Q: The target is a PemK/MazF family toxin from a type II toxin-antitoxin system in Bacillaceae.

Target sequence: MAETDPKKLELGNIHLAITEFRDGTGRKARPVLVLGSKKSIEGAFEPEVLIGYITSNNNNKNFSKFKYPIADWKAAGLDKESWVVLQERELKWMNHEKDFLKHIGLLTERDTIGVLNKFMEVRELEQSLKQEAEKSKPQPRKGKMQVTIQENPTLKRSSPSAQRRNSRER

Starting minibinder: PKFDVKIKTGGLKVTEDDREEIANELEKKLPKAVVVRFYPRPGGMYKAELRDDKGEVLEIYTVLTAKILLLFIKLIPPQ

The predicted pose of the binder on its target:
Amino acid sequence: MAETDPKKLELGNIHLAITEFRDGTGRKARPVLVLGSKKSIEGAFEPEVLIGYITSNNNNKNFSKFKYPIADWKAAGLDKESWVVLQERELKWMNHEKDFLKHIGLLTERDTIGVLNKFMEVRELEQSLKQEAEKSKPQPRKGKMQVTIQENPTLKRSSPSAQRRNSRER
Amino acid sequence: PKFDVKIKTGGLKVTEDDREEIANELEKKLPKAVVVRFYPRPGGMYKAELRDDKGEVLEIYTVLTAKILLLFIKLIPPQ
Repeated sequence: MAETDPKKLELGNIHLAITEFRDGTGRKARPVLVLGSKKSIEGAFEPEVLIGYITSNNNNKNFSKFKYPIADWKAAGLDKESWVVLQERELKWMNHEKDFLKHIGLLTERDTIGVLNKFMEVRELEQSLKQEAEKSKPQPRKGKMQVTIQENPTLKRSSPSAQRRNSRER
Repeated sequence: PKFDVKIKTGGLKVTEDDREEIANELEKKLPKAVVVRFYPRPGGMYKAELRDDKGEVLEIYTVLTAKILLLFIKLIPPQ
């Protein structure tokens, strides 16, 4: 493997890479999946590549919806069942010349297609969650307001024991 | 708004809305002229190359749709 083979920097290639812990307390080597590549706009050729981490841990079901389960992990060069982490905050632009240690393998075609579909699904899921959070934010006002909105105790709907959370439309 | 972004679809369906969204996002991230060129690949995929006005490749992605390219572009750090 060498940085001079640009085909190993296209989507689907897996490299062992030095990565940082999220809390910044250290670094460790782990497999990463290349999702895309770019060059510096100023023309310096230290190409950064977009990567997603590969993990063998999918025990927390709250996060499994953000991961792609690699179907053909052995053919891809991995030694155990593995997932690609696709949450936006876990994606990194990584300098392959500094941080890639060696090429591990390449996803099969069906996993490459699957990762792309999951990538889109995760982006859409995160966008929906962000929009729901924005609807729930208090709005600043000069003190009234919510009022308009909140004066709506209105008609209630009354319905079932609807909870407030889906009630913002109330 | 148009910017110096040209798209050569290579057979990929790129709607007017996709084109405009891609151009708008690229303008935020890459302030100079960019040509986006798609090349078909096996499996219904496309290689997407973003090139500068001298033809040098700036970015390479593999995508299934123009929307996926837009999503990758949104991940480019801003200037």

A: All structures and binding effects here come from computation, not measurement.

Q: The first trial swaps L to P at position 64, a binder loop residue resting on target L116. Does the variant bind less or more avidly than the start?

A: Far less avidly, by prediction. No reliable bound arrangement emerges, but proline may distort the loop by restricting its backbone. The start remains the current lead.

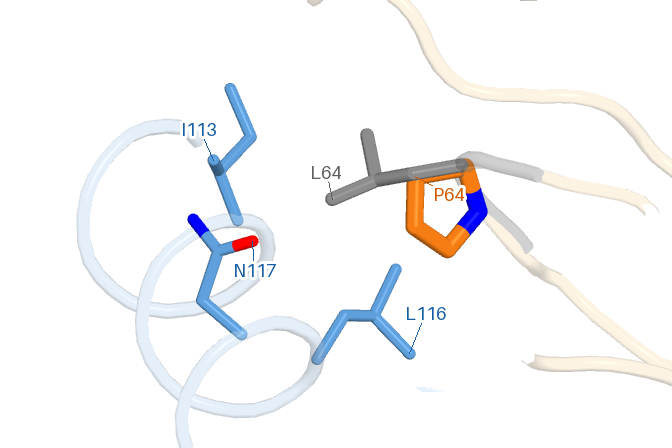
L to P at position 64, overlaid on the earlier pose, with the old side chain gray, the new one orange and target I113, L116 and N117 blue. The close-ups each come from a single predicted structure, whose polar contacts are dashed; the text counts only contacts that most of the models share.

Q: Binder F72, on a helix, sits against target L35, L50, L116 and F119. Does binding rise after F to L at position 72?

A: No, predicted binding falls. The variant's placement is uncertain, though leucine may be too small for this hydrophobic patch.

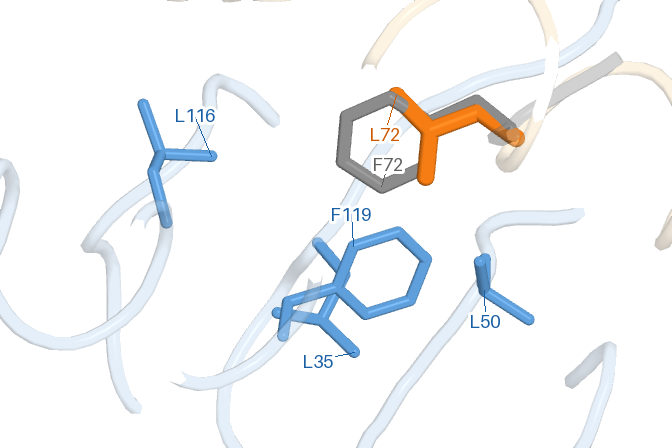
F to L at position 72, with target L35, L50, L116 and F119.

Q: Binder R41 forms a salt bridge with target E10, while binder L75 touches target E88, L91 and F119 and hydrogen-bonds through its backbone to W93. Is R to Y at position 41, with L to Y at position 75, an improvement?

A: No, it's a large predicted step backward. No dependable pose explains it, and neither swap can be blamed alone.

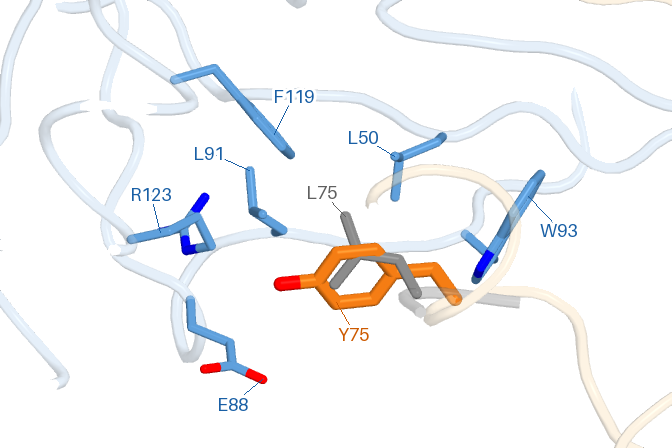
L to Y at position 75, with target E88, L91, W93 and F119.

Q: Binder L71, a helical turn from L75, lies against target F119, M120 and R123. Does L to E at position 71, with L to I at position 75, undermine the current lead?

A: No, it builds on it with a large predicted gain, and both swaps carry forward. E71 keeps the same neighbors, I75 meets target L50 and F119, and binder I68 also reaches F119, although salt bridges to target E10 and K39 disappear. Glutamate may complement the positive R123, and isoleucine may fit better, but their contributions aren't separated.

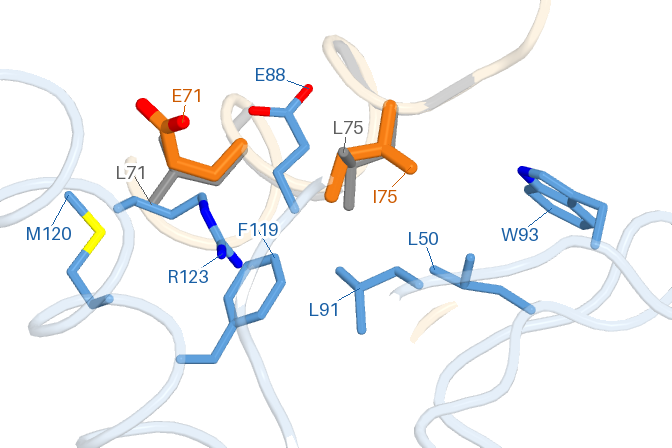
L to E at position 71 and L to I at position 75, with target L50, F119, M120 and R123.

Q: Binder M45, on a strand, touches target T112, I113 and L116; binder V57 has no stable contact. With M to A at position 45 and V to L at position 57, is binding less or more avid?

A: Much less avid in the model. L57 reaches target K39, but A45 loses contact, the binder shifts, and its G43 loses a backbone hydrogen bond to target E109. Methionine may be an anchor, though the paired swap leaves that open.

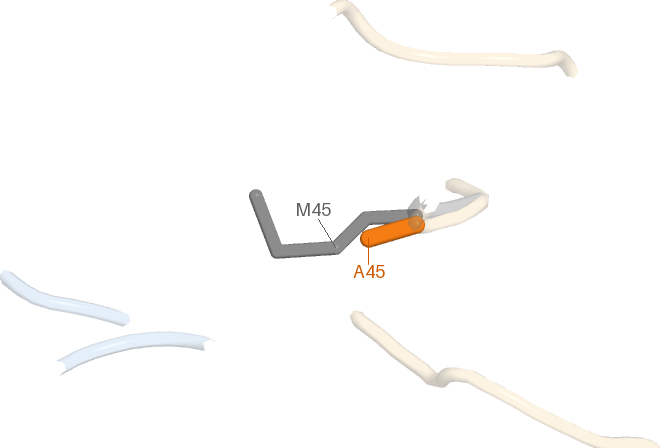
M to A at position 45, with the old binder overlaid on the new pose and no target residue near enough to draw.

Q: Binder P42 only grazes target E109. Does binding rise after P to Q at position 42?

A: No, predicted binding stays about flat, so proline stays. Glutamine also just brushes E109, suggesting a peripheral position.

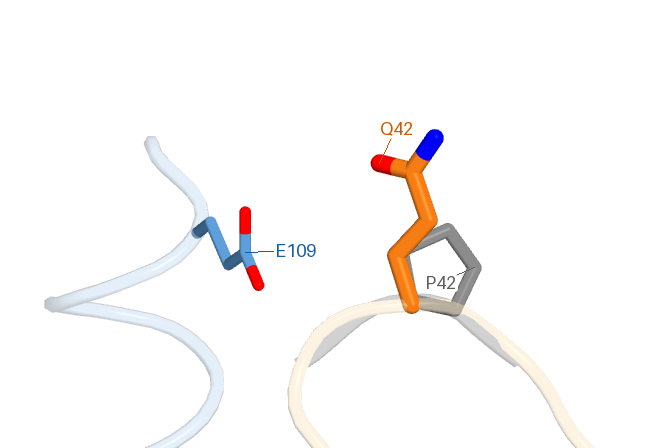
P to Q at position 42 near target E109, with the old binder overlaid on the new pose.

Q: In the current lead, L64 touches target I113 and L116. Is L to F at position 64 an improvement?

A: No, it's a big step backward in computed binding. Phenylalanine keeps both neighbors, but binder G43, I68 and I75 lose contact with target E109, F119 and L50, respectively. The larger ring may push the surfaces apart.

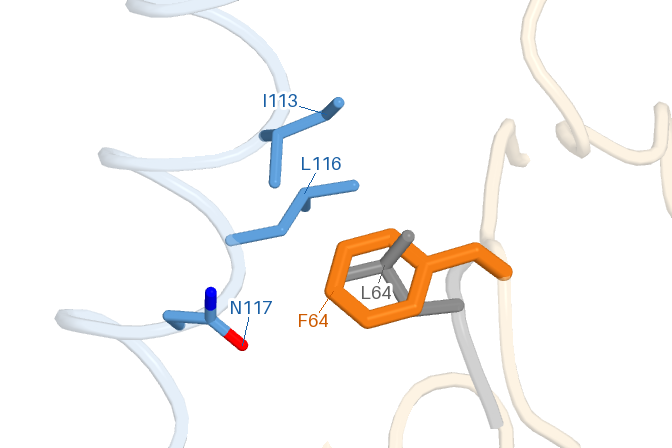
L to F at position 64, with target I113, L116 and N117.

Q: Binder E71 rests on the target helix bearing F119, M120 and R123. Does E to Y at position 71 undermine the current lead?

A: Yes, it is predicted to. Tyrosine keeps those contacts and adds target E124, but binder I68 comes away from F119. A negative charge near R123 may suit this site better than a bulky ring.

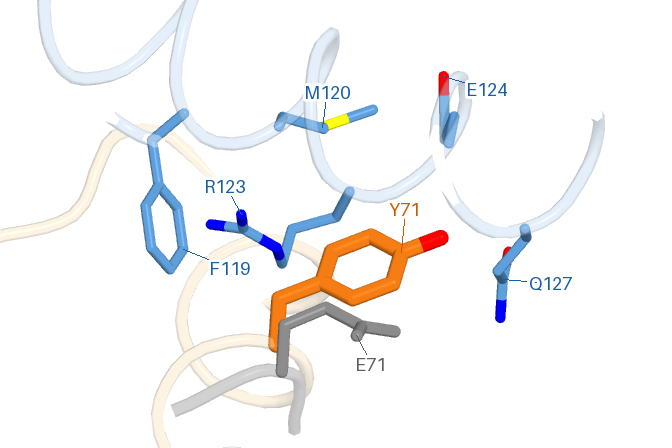
E to Y at position 71, with target F119, M120, R123 and E124.

Q: Binder I60 pairs backbones with target S37, and binder L64 touches target I113 and L116. With I to T at position 60 and L to M at position 64, does the variant bind less or more avidly?

A: Less avidly, the prediction says. Both new residues keep the old contacts, so these don't explain the drop.

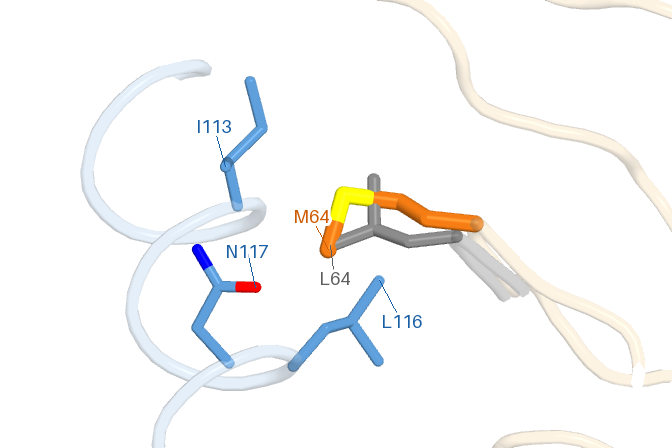
L to M at position 64, with target I113, L116 and N117.

Q: Binder F72 now nestles among target L50, L116 and F119. Does binding rise after F to Q at position 72?

A: No, computed binding falls sharply. Glutamine retains only F119, and new contacts elsewhere with target E10 and K39 don't compensate. A polar amide probably suits this greasy patch poorly; together with the leucine result, that suggests a need for hydrophobic bulk.

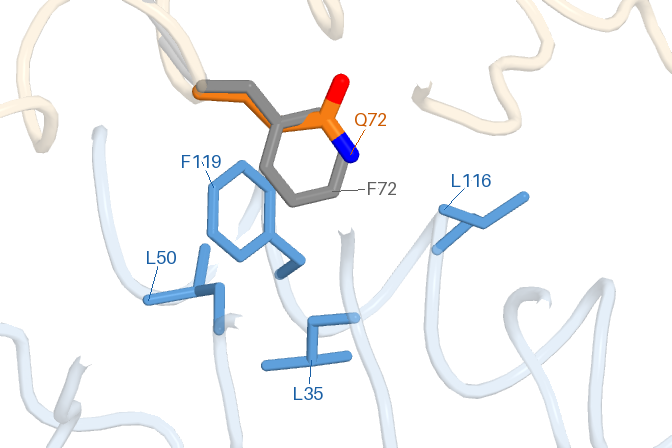
F to Q at position 72, with target L35, L50, L116 and F119.

Q: Binder Y61, on a strand, lies over target G36. Is Y to F at position 61 an improvement?

A: Yes, a predicted improvement, and it becomes the current lead. F61 touches target G36 and W93, and the binder backbone at position 75 regains its hydrogen bond to W93. Shedding the hydroxyl may let the ring settle against the tryptophan.

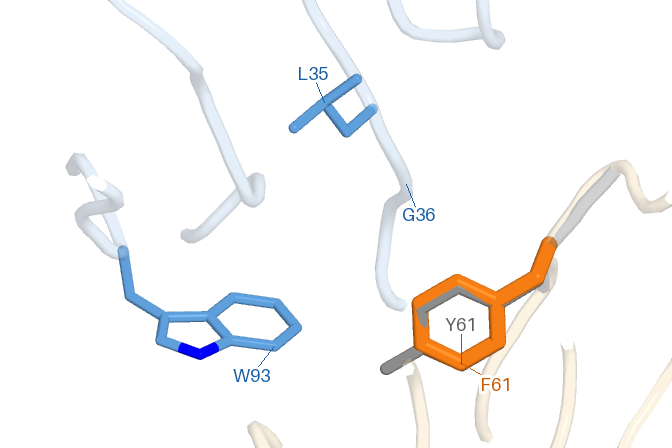
Y to F at position 61, with target L35, G36 and W93.

Q: Binder I60 bonds to target S37, and binder P77 leans on target W93. Does I to Y at position 60, with P to L at position 77, undermine the current lead?

A: Yes, severely in the model. Y60 keeps the backbone bond and presses on target E10 and S37, and L77 still touches W93, but binder F61 loses W93. Either swap could be disturbing that aromatic packing.

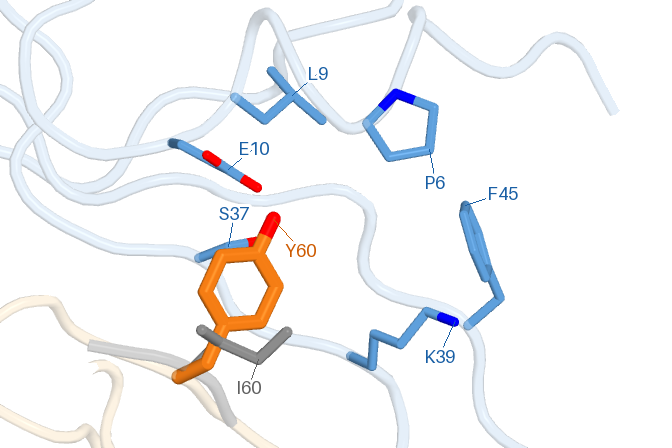
I to Y at position 60, with target E10, S37 and K39.

Q: Binder M45 spans target T112, I113 and L116. With only M to N at position 45, is binding less or more avid?

A: It is expected to be far less avid. Asparagine holds no lasting contact, and binder G43 loses its bond to target E109, though binder R41 regains target E10. As with alanine, a shorter side chain seems unable to reach the target helix.

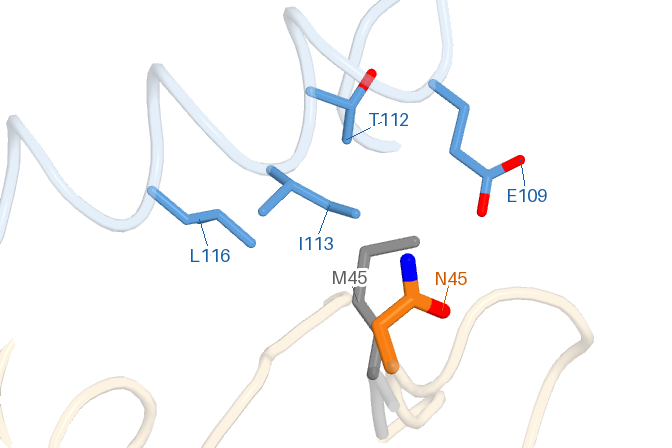
M to N at position 45, with target E109, T112, I113 and L116.

Q: Binder E59, on a strand, lies against target K38. Does binding rise after E to Q at position 59?

A: No, modelled binding stays roughly level, and the swap isn't kept. Glutamine touches target K38 and W93, and binder L64 picks up target I113, with no evident benefit.

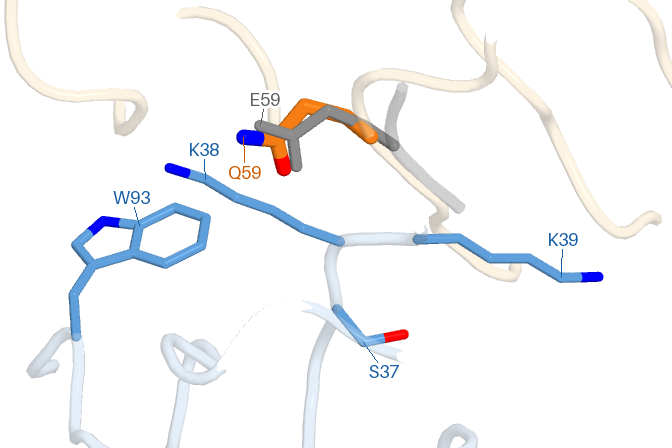
E to Q at position 59, with target K38 and W93.

Q: Binder L64 rests on target L116 in the current lead. Is L to A at position 64 an improvement?

A: No, it's a major predicted setback. Alanine scarcely reaches L116, and binder I68 loses target F119. Since phenylalanine also fares badly, this site probably needs a particular size and shape.

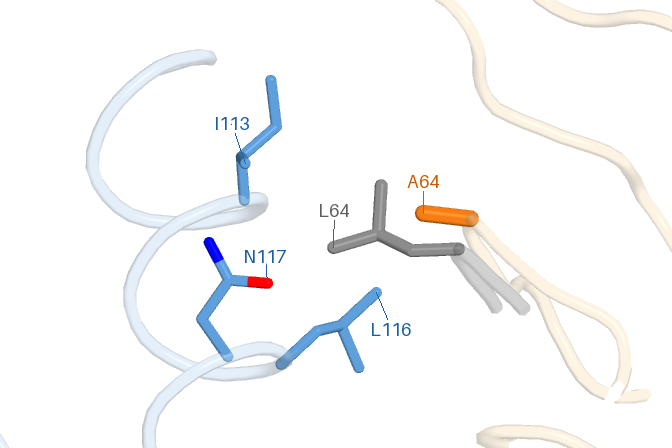
L to A at position 64, with target I113, L116 and N117.

Q: Binder V36 has no regular target partner, while binder T62 touches target L11. Does V to Y at position 36, with T to Y at position 62, undermine the current lead?

A: Yes, predicted binding suffers greatly. Y36 stays off the interface, Y62 touches target E10 and L11, and binder M45 loses target I113. Added bulk could disturb either the interface or the binder's own fold.

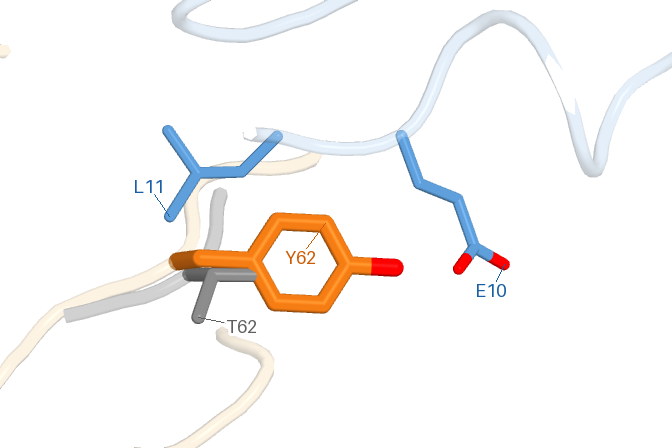
T to Y at position 62, with target E10 and L11.

Q: Binder E59 still touches target K38. With E to A at position 59, does the variant bind less or more avidly?

A: More avidly, by prediction, and it becomes the current lead. Alanine keeps the K38 contact, binder I76 also reaches K38, and binder E56 forms a salt bridge with target K39. Because neutral glutamine makes little difference, smaller size is a likelier reason than charge removal alone.

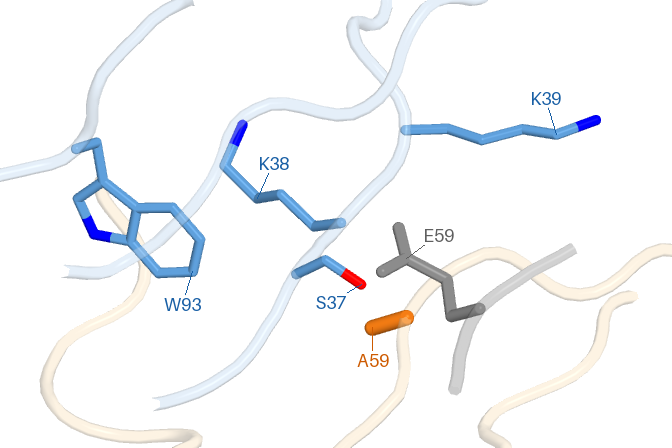
E to A at position 59, with target S37, K38, K39 and W93.

Q: Which design ranks best overall?

A: The one combining E to A at position 59, Y to F at position 61, L to E at position 71 and L to I at position 75. Its predicted binding is far better than the start's, and its interface is confidently modelled.

Final sequence: PKFDVKIKTGGLKVTEDDREEIANELEKKLPKAVVVRFYPRPGGMYKAELRDDKGEVLAIFTVLTAKILLEFIKIIPPQ

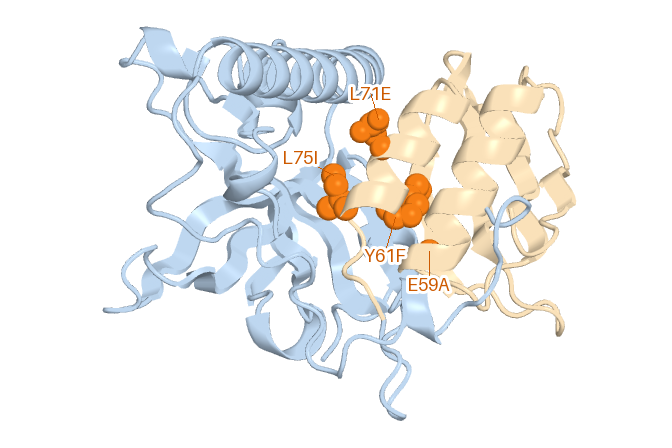
The whole final complex, with the target pale blue, the binder pale orange and side chains that differ from the start as orange spheres.

Q: What does this target want from a binder?

A: The predictions favor a binder strand whose L58 and I60 pair backbones with target K39 and S37. That strand does best with a small residue at 59 and a hydroxyl-free aromatic ring at 61, against target G36 and W93.

They also favor closely fitted hydrophobic side chains along the target helix: a long methionine at binder position 45, leucine at 64 and phenylalanine at 72, all meeting target L116. Glutamate at 71 near target R123 and isoleucine at 75 against target L50 and F119 are favored as a pair.

They argue against short side chains at 45, proline, alanine or phenylalanine at 64, smaller or polar residues at 72, and tyrosine at 71. Tyrosines at 36, 41, 60, 62 and 75 are also suspect, though each appears only alongside another swap.